A long helical surface that mixes exposed hydrophobic side chains with charged ones poses two chemical problems at once: a binder has to cover the nonpolar patches while leaving the charges paired or open to water. The target here is a histidine kinase from Actinomycetes, possibly a single domain of it, and the binder is a helical minibinder of 88 residues. All structures and effects on binding are computed predictions, and none has been measured.

Target sequence: MTTEQDQPADSRYELLKQLGEQERQMTRQLHDLRAEFAHLVTRLLPMHSPRTRIDEVVAASGYSRTLIEALRAGNHPWLR

Starting binder: MTKFEKVHAKVRKLAKEENPDDLEITRLVMEMVDILLEAGKKKKEKVAKSDSPGVKAIGKRVEAKEKELNPFKRLLKFLEKMGKAAMS

Computed backbone of the complex, before any changes:
Amino acid sequence: MTTEQDQPADSRYELLKQLGEQERQMTRQLHDLRAEFAHLVTRLLPMHSPRTRIDEVVAASGYSRTLIEALRAGNHPWLR
Amino acid sequence: MTKFEKVHAKVRKLAKEENPDDLEITRLVMEMVDILLEAGKKKKEKVAKSDSPGVKAIGKRVEAKEKELNPFKRLLKFLEKMGKAAMS
């Protein structure tokens, strides 16, 4: 005979557990995505890029110029 | 192995080549964004069916990630356009 803890759990409790695990996975995946994006910026906006191209990236992204410049220079934690 | 992990593995393989195909890498990273956005949408649908405070808190965290992902997609499309111009 199974214990009450081994009985089918409350579906609300199982939903919370599943969503929590999935959200944590999503967080790890977002970190991977940030790293890949940062690598692309480093490769596509090298230090010799024209100023107008950098201005275009800043305008298109909605990110600060400071962030884009840090990524371009290889100085941002996303590049780890 | 999840779909996200499969695409990410392709990105990592291409990125290690001596002359990486940045256009293809950009396209694959855009696919990674789309996978996360779709997964987030599905999670929000499940969150909407519950009154649990814990589930609602998870939903807010998912929304925060989506808020970051949409600018990523816009920026990646711009980077793809730059990569095409460099090749022409």

Each mutant is compared with the parent, the best design up to that point.

## R61D and P71Y

Swapping in R61D and P71Y together leaves computed binding about the same. In the binder's third helix, R61 forms a salt bridge with target E23, whereas D61 puts a like charge beside it. Farther along, Y71 rests against target Y63, which the proline only grazes. The two effects may offset each other, but neither is tested alone. The starting design remains the parent.

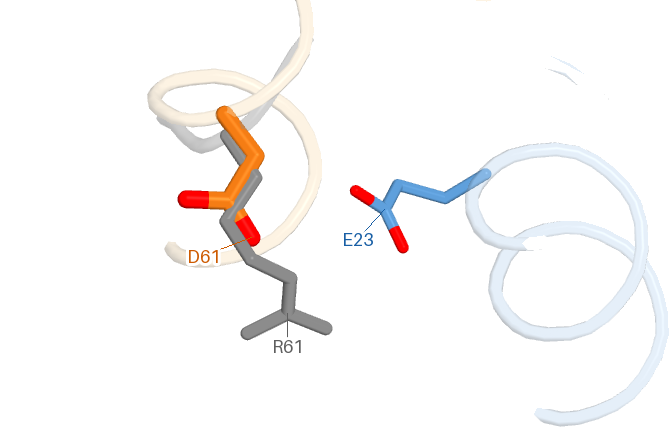
R61D beside target E23, with the old side chain in gray, the new one in orange and the target residue in blue. Dashes in these pictures mark polar contacts in a single prediction; the discussion ignores those that don't recur across predictions.

## L76S

L76S makes no appreciable difference to predicted affinity and is dropped. The third-helix serine still touches target F37, as the leucine does. Binder L79 loses its contact with that ring while binder V29 gains one, so rearranged packing may absorb the loss of hydrophobic bulk.

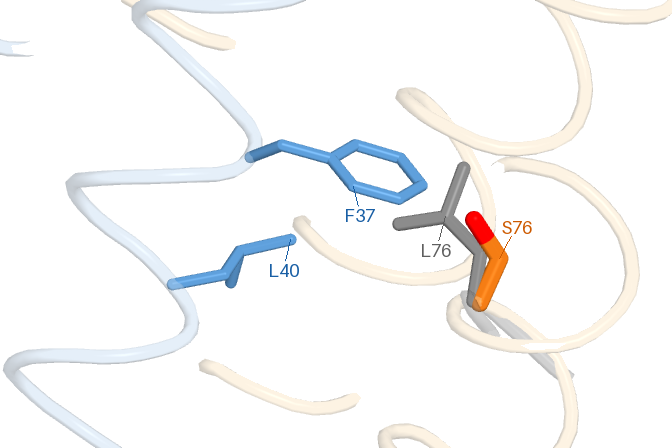
L76S with target F37 and L40.

## F4T and G40M

With F4T and G40M, the modelled interaction is about as strong as the parent's. In the first helix, threonine keeps the contact with target Q29 but loses D32. In the second, methionine reaches target M26, which glycine scarcely meets. Packing is traded between two sites, and neither swap is kept.

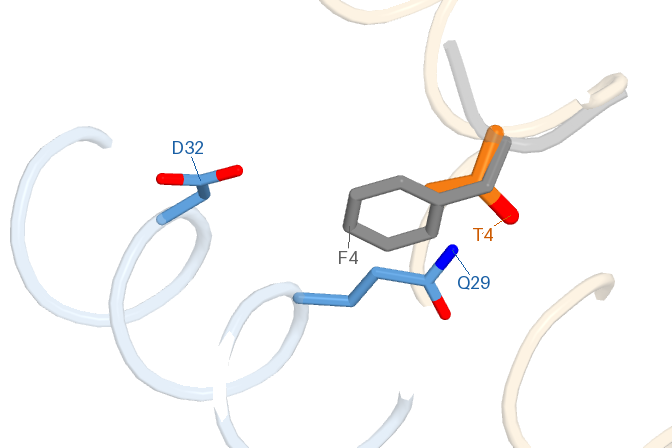
F4T with target Q29 and D32.

## M82L

Computed binding holds steady with M82L, so the parent stays. Near the end of the third helix, M82 lies against target L44, L45, R53 and V57, while leucine retains only R53. The contacts do not explain why this loss costs so little.

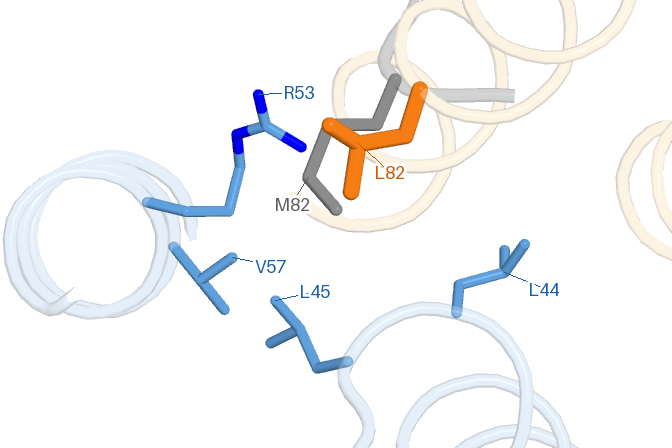
M82L with target L44, L45, R53 and V57.

## R74W

R74W is expected to reduce affinity and is rejected. The third-helix arginine only brushes target A60 and S61. Tryptophan finds no stable partner on the target, and the binder adopts a different pose. A bulky ring at this edge may disfavor the original arrangement, although the contacts do not show how.

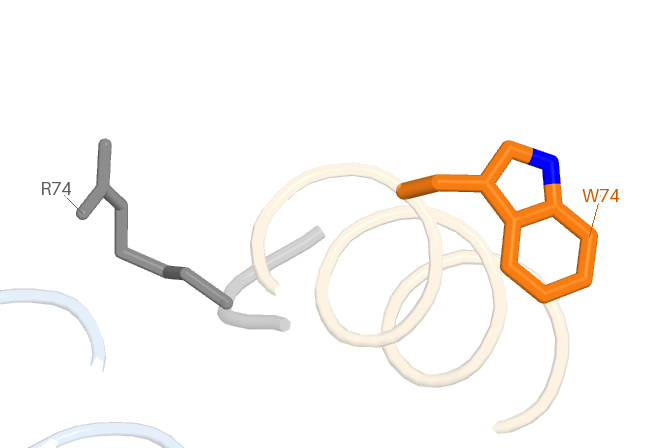
R74W, with the old binder laid onto the new pose and no target residue close enough to be drawn.

## K43I and L79F

The modelled interaction gets stronger with K43I and L79F. In the second helix, K43 touches target L19 and Q22, whereas isoleucine meets Q22 and M26. In the third, phenylalanine keeps the leucine's contact with target L44 and exchanges F37 for V41 and L45. Binder L36 and A39 also settle against target M26.

Both swaps put more nonpolar surface against hydrophobic target residues, a plausible source of the gain, though the credit cannot be divided. This mutant becomes the parent.

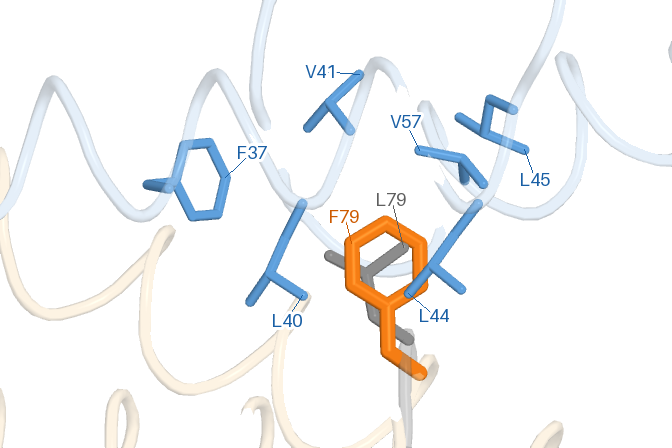
L79F among target F37, L40, V41, L44, L45 and V57.

## L69R

Predicted affinity is essentially unchanged by L69R, which is not kept. The third-helix arginine preserves the contact with target L30 and adds L33, without forming a salt bridge. Its aliphatic stem probably stands in for the leucine.

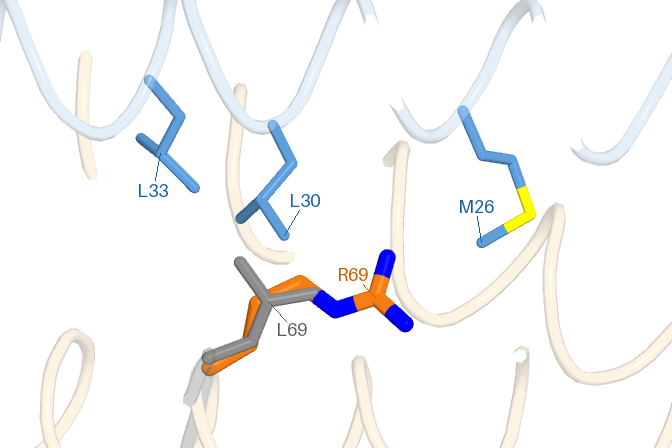
L69R with target M26, L30 and L33.

## L36N and R74L

The mutant carrying L36N and R74L roughly matches the parent in computed binding. In the second helix, asparagine gives up the contact with target L30, stays against M26 and Q29, and hydrogen-bonds to the M26 backbone. Binder L74 loses the arginine's hydrogen bond to the backbone of target S61 and only skims A60. The polar gain may balance the losses, and the parent stays.

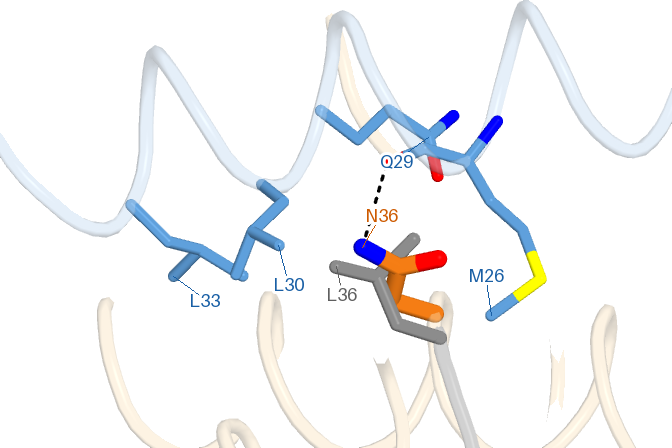
L36N with target M26, Q29, L30 and L33.

## F4D

F4D leaves the modelled interaction at about the same strength and is set aside. Aspartate still touches target Q29, but replaces the ring's packing against target D32 with a nearby like charge. Tolerance of such a mismatch suggests that this first-helix position contributes little.

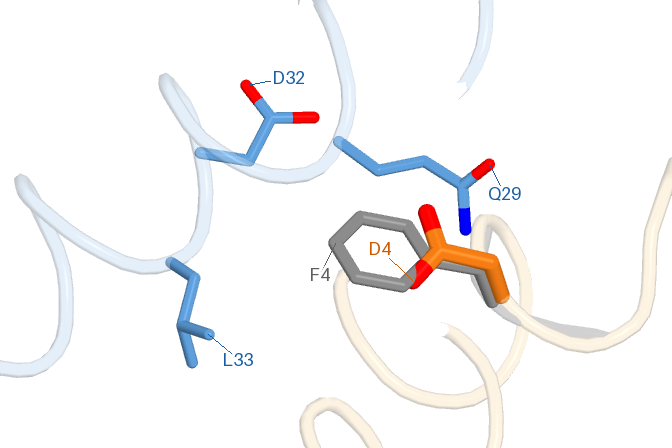
F4D with target Q29, D32 and L33.

## V29L and E68V

Together, V29L and E68V are expected to have little effect on affinity. In the second helix, V29 touches target L40, while leucine instead reaches L33, E36 and F37. In the third, V68 still meets target L30 but lacks the glutamate's salt bridge to R34 and backbone hydrogen bond to Y63. Added packing may compensate for the missing polar contacts. Neither swap is retained.

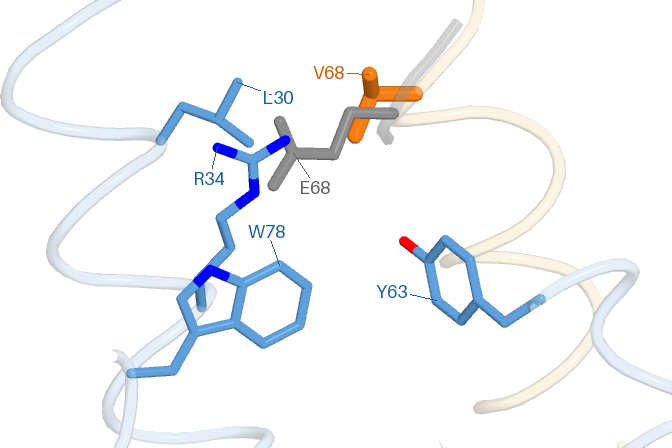
E68V with target L30, R34, Y63 and W78.

## F72M

Computed binding goes up with F72M, which is carried forward. The third-helix phenylalanine sits among target L33, R34, F37, Y63 and W78. Methionine keeps the backbone hydrogen bond to target Y63 and, apart from that tyrosine, the same packing partners. No contact is gained and some are lost elsewhere, so the contacts alone do not explain the result. A flexible, unbranched chain may fit this pocket more easily than a rigid ring.

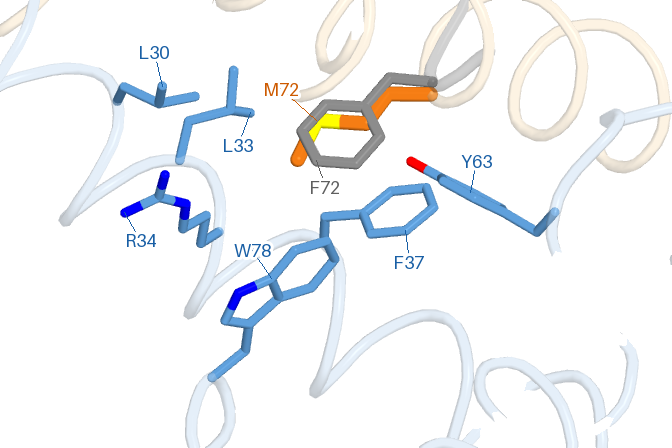
F72M among target L30, L33, R34, F37, Y63 and W78.

## L69I and M72A

Combining L69I with M72A keeps predicted affinity near that of the parent, which stays. Alanine loses target L33, R34 and W78, but touches F37 and Y63 and preserves the backbone hydrogen bond to Y63. Binder I69 makes firmer contact with target L30 and L33 than the leucine does, perhaps making up for the smaller neighbor.

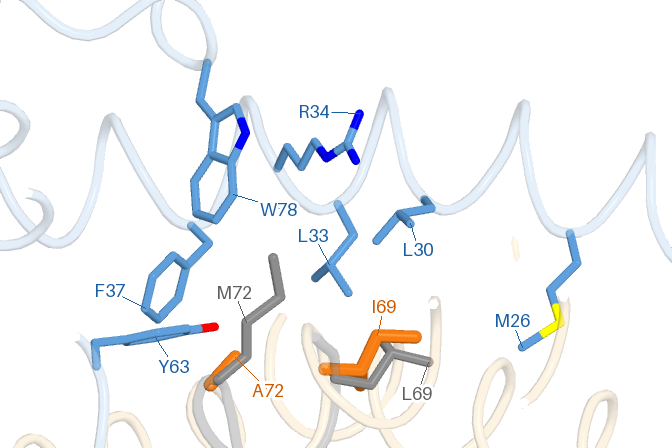
M72A and L69I with target M26, L30, L33, R34, F37, Y63 and W78.

## A39Y

The modelled interaction gets neither stronger nor weaker with A39Y, and the swap is dropped. From the second helix, alanine touches only target M26, while tyrosine also reaches Q22 and hydrogen-bonds to Q25. However, binder I43 loses target L19 and M26, and binder K46 loses target L15. The ring appears to gain its contacts at its neighbors' expense.

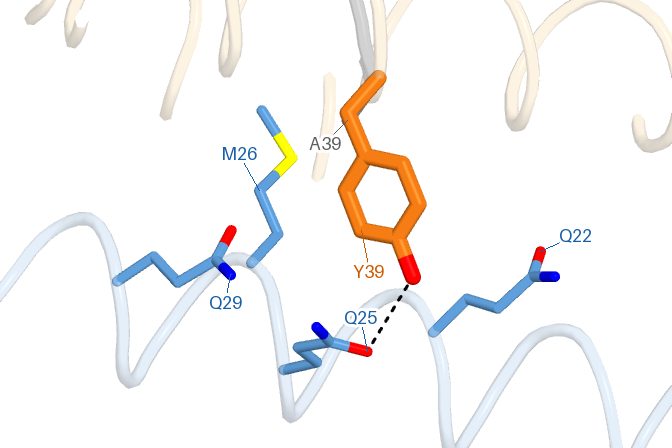
A39Y with target Q22, Q25, M26 and Q29.

## H8R and F79L

H8R paired with F79L produces no clear shift in computed binding. In the first helix, arginine replaces the histidine's hydrogen bond to target E36 with salt bridges to D32 and E36. Returning binder position 79 to leucine loses target V41 but keeps L44. Either the charge pairing offsets the lost packing or neither matters much. The parent keeps H8 and F79.

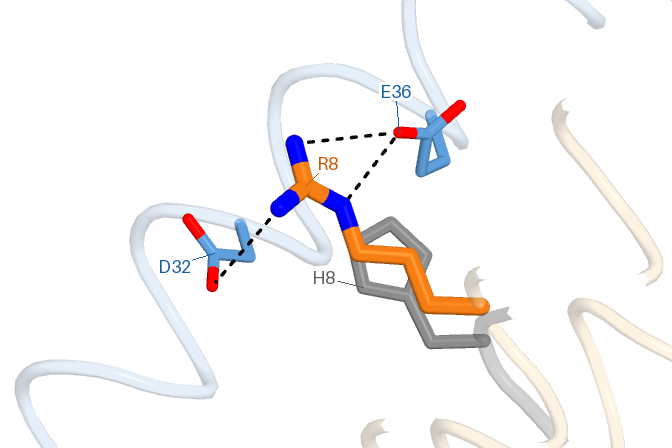
H8R with target D32 and E36.

## I25M

Predicted affinity stays level with I25M, which is not adopted. The longer second-helix side chain lies against target L40, which isoleucine hardly reaches in this parent, and binder V29 also picks up that leucine. Covering target L40 more fully seems to add little.

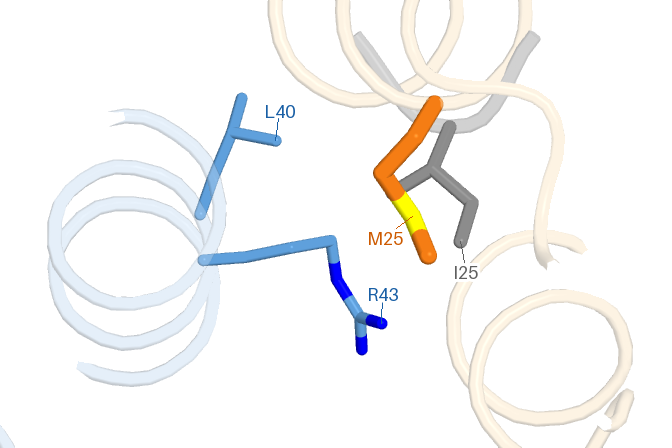
I25M with target L40 and R43.

## G83V

G83V is expected to enhance affinity, and this mutant becomes the parent. Near the end of the third helix, glycine makes no lasting contact, whereas valine meets target L44, as binder M82 now does too. The gain may come from covering that leucine, and replacing a flexible glycine could also steady the helix.

Contacts shift farther away as well. Binder E68 gains a backbone hydrogen bond to target Y63, and binder M72 packs against Y63 in place of R34 and W78.

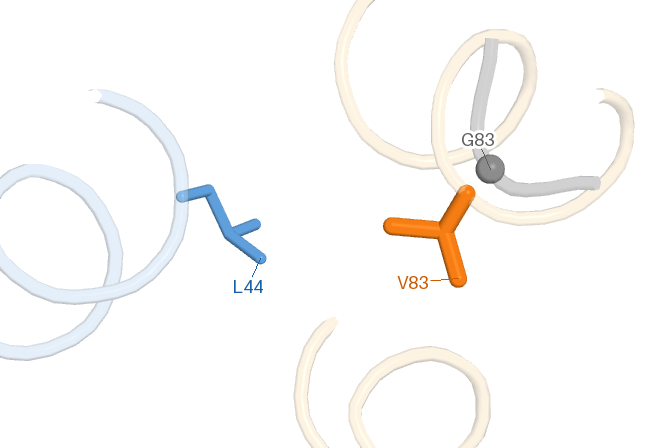
G83V beside target L44.

## I25L and M72I

Computed binding goes down with I25L and M72I, and both are rejected. Binder L25 gains packing against target L40, but I72 keeps only target F37, losing L33, Y63 and the backbone hydrogen bond. Binder E68 also loses its hold on target Y63 and W78. A β-branched side chain may fit poorly at position 72, although this pair does not isolate the cause.

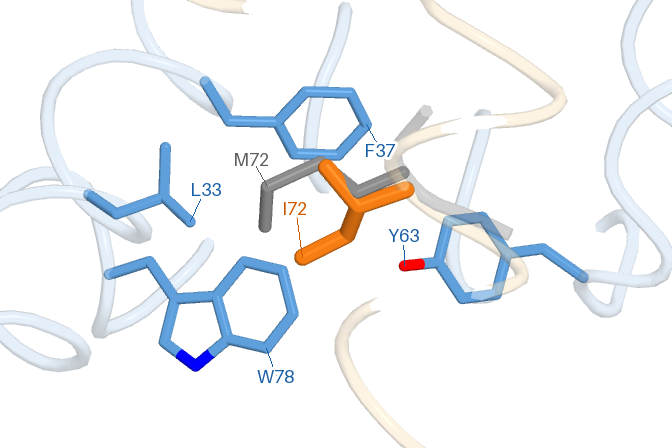
M72I with target L33, F37, Y63 and W78.

## M72L

Predicted affinity is lower with M72L alone, so methionine stays. Leucine touches the same target residues, L33, F37 and Y63, but the backbone hydrogen bond to Y63 disappears. Binder E68 also loses target W78, and binder R74 no longer packs against target S61. Leucine and methionine are similar in size and both hydrophobic, so shape is the likelier cause: branching may shift the backbone away from its partner.

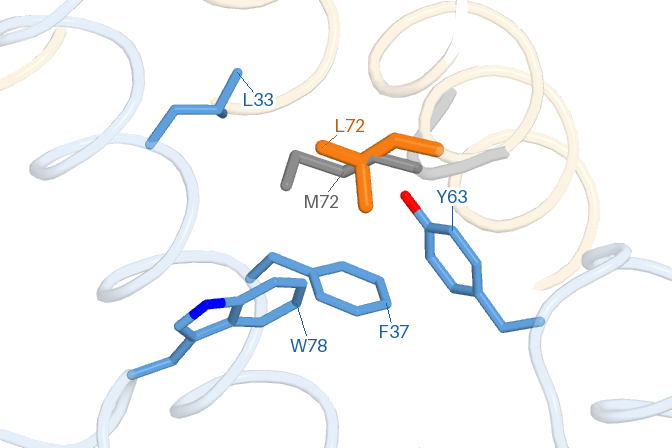
M72L with target L33, F37, Y63 and W78.

## F78H

F78H has no evident effect on the strength of the modelled interaction and is not kept. The third-helix phenylalanine spans target R53, E56, V57 and A60, while histidine retains only V57 and A60. Contact with that nonpolar pair may be enough here.

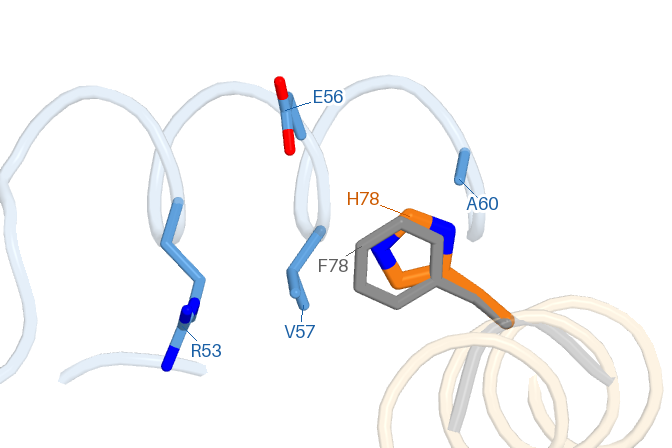
F78H with target R53, E56, V57 and A60.

## The final design and what the target favors

The best design overall carries K43I, L79F, F72M and G83V, and its predicted affinity is far higher than that of the starting binder.

Final binder: MTKFEKVHAKVRKLAKEENPDDLEITRLVMEMVDILLEAGKKIKEKVAKSDSPGVKAIGKRVEAKEKELNPMKRLLKFFEKMVKAAMS

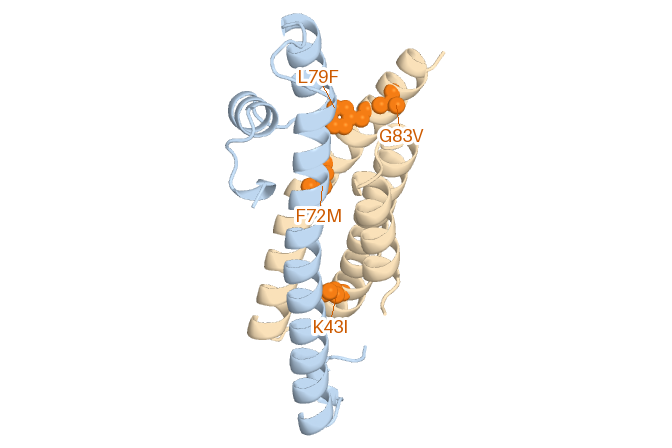
The whole final complex, with the target in pale blue, the binder in pale orange and the side chains that differ from the start as orange spheres.

The predictions favor hydrophobic coverage along the length of the site. At one end, binder I43 and I58 lie against target L19, with I43 also reaching M26. In the middle, binder M72, L75 and L76 gather around target F37. At the other end, binder F79, M82 and V83 cover target L44. Valine is favored over glycine at position 83 in its own right, whereas I43 and F79 are supported only as a pair.

Polar contacts line this surface. Binder R61 and K65 pair with target E23, binder E68 with target R34, and binder D22 with target R43. These charges are complementary, but mutants that remove or add salt bridges, always alongside another swap, leave computed binding about the same.

Binder position 72 appears especially sensitive to shape. The predictions favor flexible, unbranched methionine there, with the backbone hydrogen bond to target Y63 intact. Phenylalanine keeps that bond but does less well, and alanine keeps it and is tolerated alongside L69I. The predictions argue against leucine at 72, probably isoleucine too, and against tryptophan at 74. Binder positions 4, 69, 76, 78 and 82 accept the swaps tried, while larger side chains at 25 and 39 add contacts without raising predicted affinity.